Minibinder variants against a cytochrome oxidase subunit II copper A domain protein

A phenylalanine on a loop was the most distinctive residue of this site on the target, a cytochrome oxidase subunit II copper A binding domain-containing protein. The rest of the site mixed aliphatic side chains with a few charged and polar ones. All structures and binding effects described here were predicted by computation, not measured.

Target sequence: MRALIAHNPKRRLALRQMTVLAAGAALACVAHGEGPTVIRVHARKFTFTPDKITLKRGVPVVFELTGQDILMGFSIPDFNVRADVVPGQTVRLALTPDKTGTFDFLCDIFCGSGHETMNGTLTVT

Starting 74-residue binder: GREELKRLIRRLRREDPDARELFDHVVRGAGTPEYERNLRDFRKYLLFQPETRDAAEEQTEEEFREIVDEIAAQ

Modelled complex:
């Protein structure tokens, strides 16, 4: 006799651990999104969707801007960035915010009688 | 051409409320610090419209200004 049952726990434990690790590793490989976060913003008269955006200081993002009606603007004055929002195109605007706080983003091209209220809130934490 | 762009802008002012509102905004701002920006933005609007793009591309910014001023004076 000398059947050491203790050598069996390694097989049982390794199977469960490898399944969890393999699933976790596969998910980590698939979720290799360490590159810039994409934030899609749609502009139409006279709103941005979404109109509230949260970022983290020092984390790069790319806004993907689309427009529905006419030429509009997307401006974040406190970070000194802007882009045209062109109907029928996806326009990309990169930002790595370097300070925390609550800031406005707004339409900076006249787009009609609701233009003055076309804005949103950017929160950087 | 120049005459083609003038015809297109006049047609848009009659038939397109958005273009009319943008043109009127430019003209109301004549003599203000915002005029050159508003004019550039209106030109940009026409450059992104398929039906006006080619005629607008043929004009320099100064030529475009002259066309808008001509239409506004009539």
């Amino acid at each position: 006799m000398r059947a050491l049952i203790a050598h069996n726990p390694k097989r049982r434990l390794a199977l469960r651990q490898m399944t969890v690790l393999a699933a976790g590793a596969a998910l980590a490989c698939v979720a290799h999104g360490e590159g810039p976060t994409v934030i899609r913003v749609h502009a139409r008269k006279f709103t941005f969707t979404p109109d509230k955006i949260t970022l983290k200081r020092g984390v790069p993002v790319v806004f993907e801007l689309t427009g529905q009606d006419i030429l509009m603007g997307f401006s974040i004055p406190d970070f000194n960035v802007r882009a045209d929002v062109v109907p029928g195109q996806t326009v990309r605007l990169a930002l790595t915010p370097d300070k925390t706080g609550t800031f406005d983003f707004l339409c900076d091209i006249f787009c009609g009688s609701g233009h003055e209220t076309m804005n949103g809130t950017l929160t950087v934490t | 051409g120049r005459e083609e762009l003038k015809r297109l802008i006049r047609r848009l002012r009659r038939e397109d409320p958005d273009a009319r509102e943008l043109f009127d905004h430019v003209v109301r701002g004549a003599g203000t610090p915002e005029y050159e920006r508003n004019l550039r933005d209106f030109r940009k609007y026409l450059l992104f419209q398929p039906e006006t793009r080619d005629a607008a591309e043929e004009q320099t910014e100064e030529e475009f200004r002259e066309i808008v001023d001509e239409i506004a004076a009539q």

On the binder's second helix, D18 formed a salt bridge with target K45 and touched I70, while E21, L22 and H25 gathered around target F110. The third helix presented D41, K44, Y45 and F48, with Y45 lying against target I70 and L71. Each variant was made from the running best, initially this design.

K44Y replaced a binder lysine that rested on target L71 and formed a salt bridge with D84, close to the like charge of R82. Relative to the running best, predicted binding deteriorated. The variant could not be placed reliably on the target, but losing the charge that paired with D84 was a plausible cause.

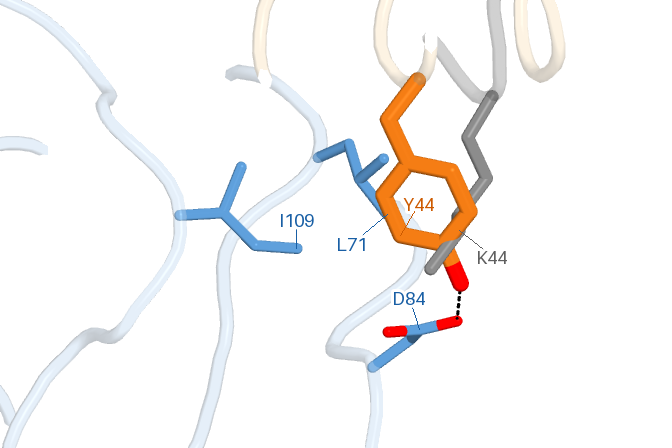
K44Y near target L71, D84 and I109, with the old side chain gray, the new one orange and target residues blue. Here and below, any dashes link polar atoms that lie close in one sampled model; the text goes by what most predictions agree on, which may be fewer bonds.

K44R put a different positive side chain in place of the same lysine, beside target L71 and D84. Given this change, the binder was expected to bind worse. No dependable pose emerged. Charge alone was apparently insufficient, perhaps because arginine's broad guanidinium group fitted poorly so near target R82.

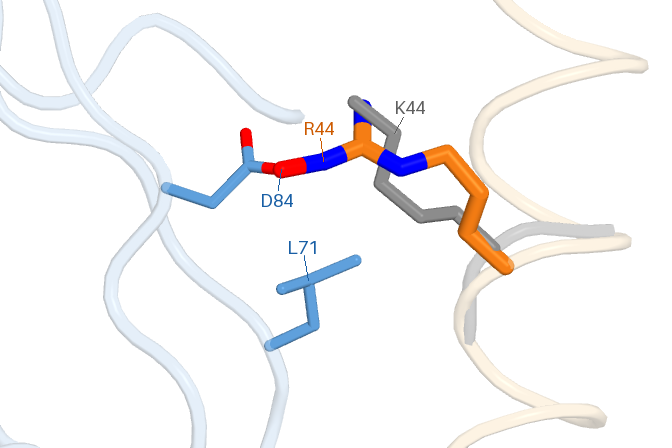
K44R with target L71 and D84.

E21R reversed the charge of a second-helix glutamate that touched target F110 and G112 and hydrogen-bonded to the backbone of S113. The resulting binder was predicted to be weaker than the running best. Its position was uncertain, though a long, positive side chain may have been ill suited to a loop that accommodated a carboxylate.

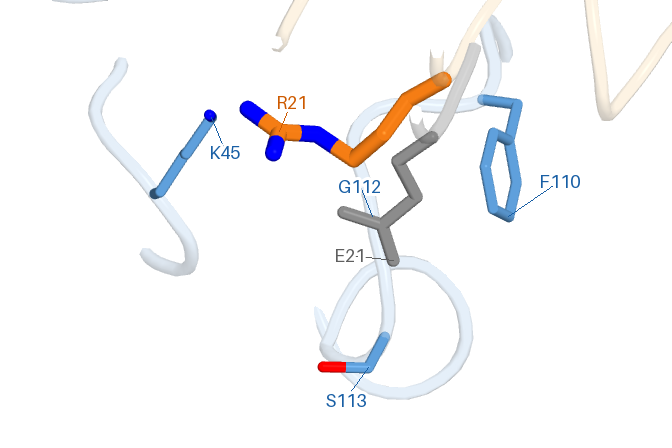
E21R with target K45, F110, G112 and S113.

K44A cut the binder lysine that met target L71 and D84 down to a methyl group. The prediction classed this change as affinity-reducing. There was no trustworthy pose to inspect. Alanine could offer neither a salt bridge nor much nonpolar reach, which probably outweighed any relief from repulsion by target R82.

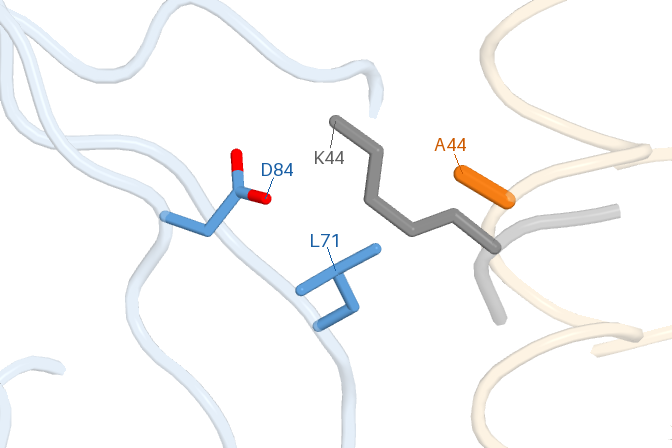
K44A with target L71 and D84.

L22Y exchanged the second-helix leucine lying against target F110 for tyrosine. The change was likely neutral for binding and was not kept. Tyrosine still met F110, but binder D18 lost its contact with target I70, and binder Y45 its contact with target L71. Those losses may have offset any benefit from the ring.

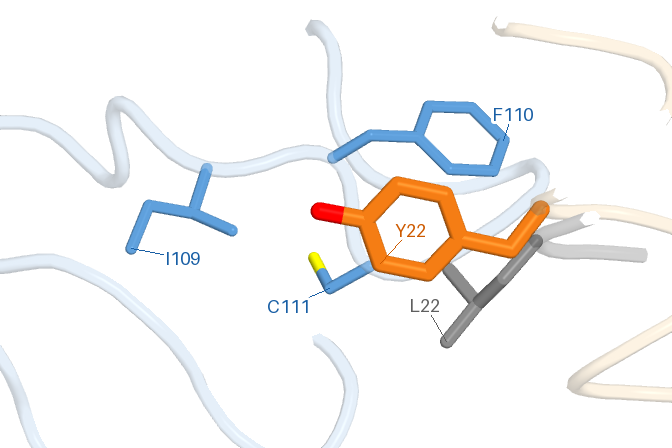
L22Y with target I109, F110 and C111.

H25R replaced the binder histidine that leaned on target F110, a helical turn further along. Computed binding deteriorated sharply. The variant had no reliable pose, leaving only the inference that a compact ring suited the phenylalanine better than a long, charged chain did.

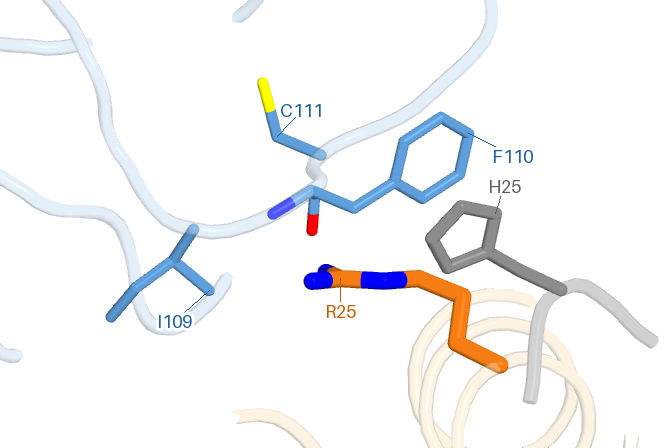
H25R with target I109, F110 and C111.

D41Y put an aromatic ring where a third-helix aspartate touched target I109. With this change, the binder was expected to hold the target less well. The new contacts could not be established, but tyrosine may have been too bulky for the space beside I109.

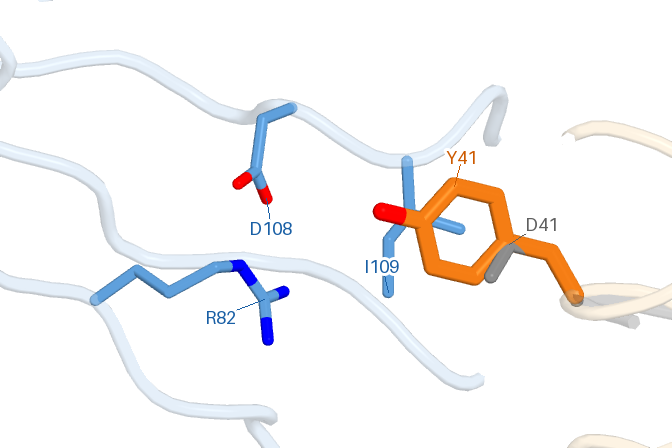
D41Y with target R82, D108 and I109.

F48V shrank the third-helix phenylalanine that lay across target L71 and V86. This gave a stronger predicted binder, which became the running best. Valine kept only the contact with V86. The contacts alone did not explain the gain, although a smaller nonpolar group may have let the helix settle more comfortably.

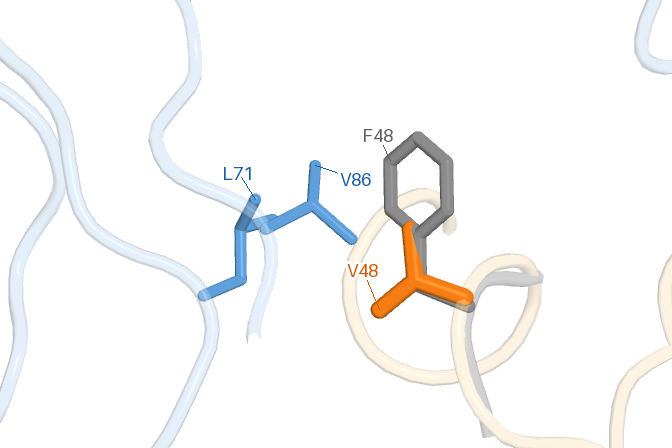
F48V with target L71 and V86, the old binder laid onto the new pose.

L22F, made on top of F48V, substituted phenylalanine for the binder leucine next to target F110. It was predicted to benefit binding and was carried forward. The ring reached target I109 as well as F110, probably covering more of the loop's nonpolar surface. Tyrosine's hydroxyl may have cancelled that advantage earlier, though that variant also still carried binder F48.

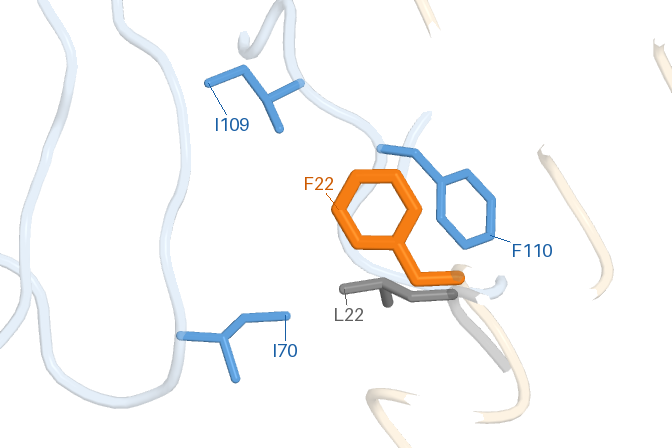
L22F with target I70, I109 and F110.

D41W placed tryptophan at the binder aspartate adjoining target I109. Relative to the running best, modelled binding fell steeply. Tryptophan still touched I109, but binder E21, on the other helix, lost its hydrogen bond to target S113. Together with D41Y, this suggested that a large ring here disturbed the wider fit, or that the aspartate's charge was useful.

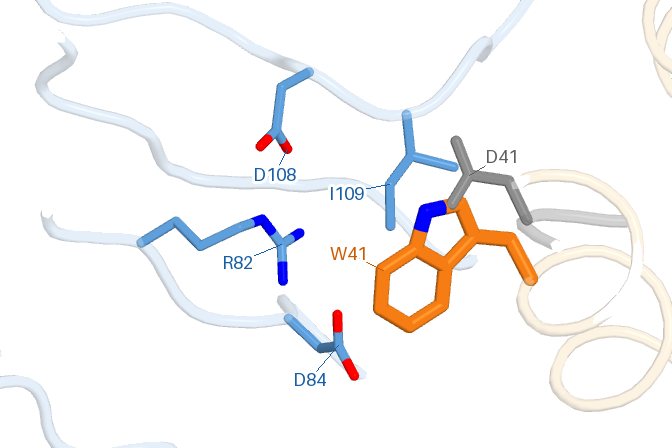
D41W with target R82, D84, D108 and I109.

H25V swapped the binder histidine against target F110 for a small, branched side chain. Given valine, the binder was expected to bind worse. The contact with F110 survived, so merely touching it seemed insufficient. As with H25R, the loss of histidine's flat ring may have mattered, and valine is also a poor helix former.

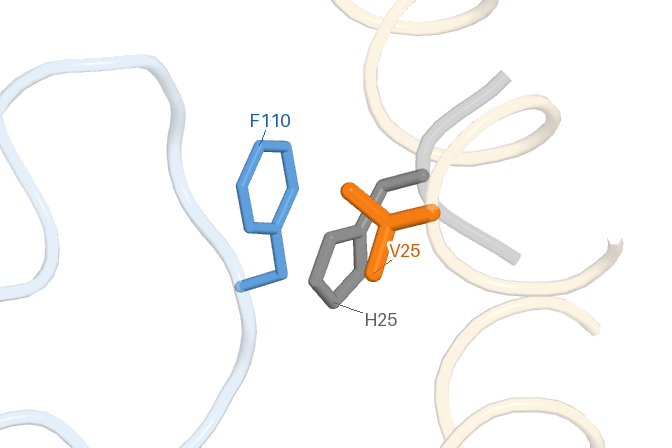
H25V with target F110.

R37K altered a third-helix arginine that had no consistent contact with the target. The binder with lysine was predicted to be stronger and became the running best, retaining F48V and L22F. The pose shifted, and K37 hydrogen-bonded to the backbone of target D108. Its compact amino group may have reached the carbonyl more readily, though the repositioning could also have contributed.

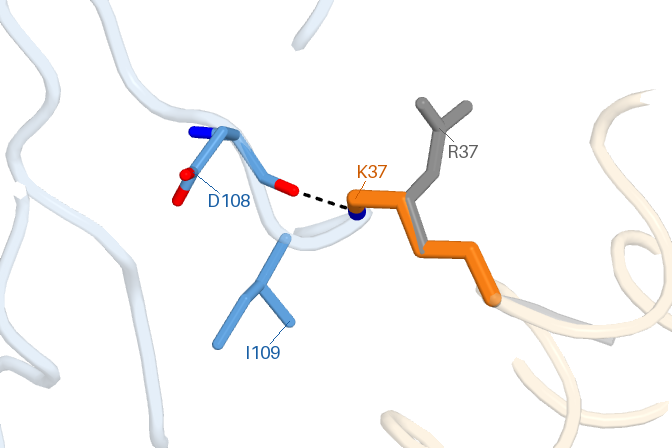
R37K with target D108 and I109, the old binder laid onto the new pose.

D16E lengthened an acidic residue in a binder loop that made no lasting contact with the target. The change was computed to be affinity-neutral and was not retained. The binder moved, but glutamate likewise found no steady partner, consistent with a position outside the interface.

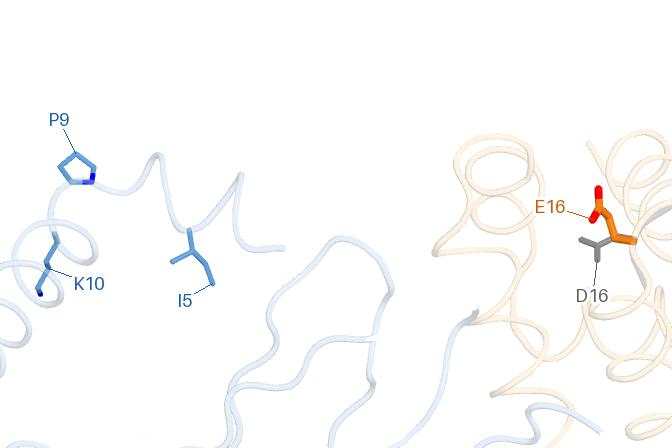
D16E with target I5, P9 and K10.

V48D introduced a negative charge at the binder valine resting on target V86. The change was predicted to be highly detrimental to binding. In an altered pose, aspartate only grazed target L71, V86 and P87. This nonpolar patch presumably offered nothing to repay a carboxylate for giving up its surrounding water.

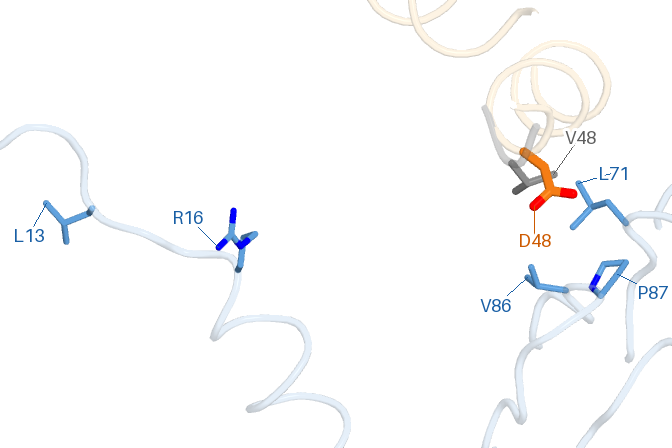
V48D with target L13, R16, L71, V86 and P87.

E21D shortened the binder glutamate that met target F110 and G112 and bonded to the S113 backbone. Predicted binding stayed about the same, and glutamate was kept. The pose changed, leaving aspartate just brushing F110. Set beside E21R, this suggested that negative charge, or simply avoiding a bulky cation, mattered more than the hydrogen bond itself.

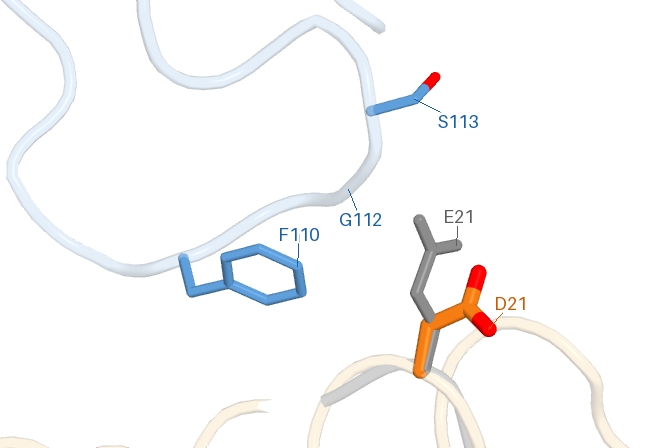
E21D with target F110, G112 and S113.

K44R was then made in the binder carrying L22F/R37K/F48V, where lysine still lay on target L71 and paired with D84 near R82. The variant was a weaker predicted binder than the running best. In a shifted pose, arginine kept the salt bridge and stayed close to R82 but lost the L71 contact. Lysine's advantage therefore seemed to lie in supplying charge and nonpolar contact together.

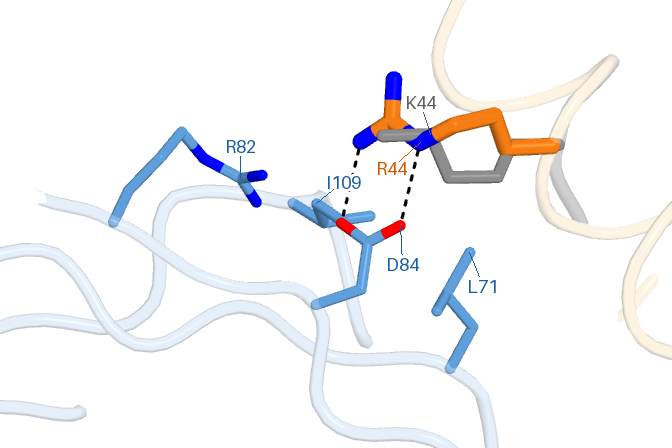
K44R with target L71, R82, D84 and I109.

The best design overall carried L22F/R37K/F48V. It was predicted to bind far better than the starting design, and its interface was modelled with confidence.

Final sequence: GREELKRLIRRLRREDPDAREFFDHVVRGAGTPEYEKNLRDFRKYLLVQPETRDAAEEQTEEEFREIVDEIAAQ

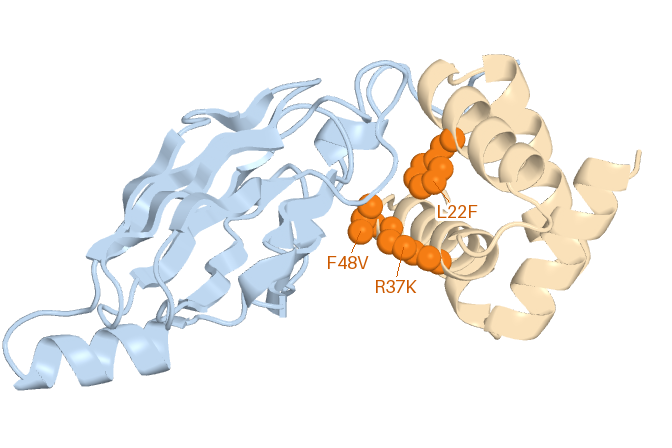
The whole final complex, with the target pale blue, the binder pale orange and the side chains changed by L22F/R37K/F48V as orange spheres.

The predictions favored a binder that met the target's I109 and F110 loop with rings, phenylalanine at position 22 and histidine at 25, alongside an acidic residue of either length at 21. On the third helix they favored lysine at 37 for the backbone of target D108, aspartate at 41 beside I109, lysine at 44 to span L71 and D84, and a small nonpolar residue at 48 against V86. Binder D18 and Y45 also formed part of the interface but were never varied. The choices to avoid, as predicted, were arginine at 21 or 25, valine at 25, large aromatics at 41, aspartate at 48, and tyrosine, alanine or even the similarly charged arginine at 44.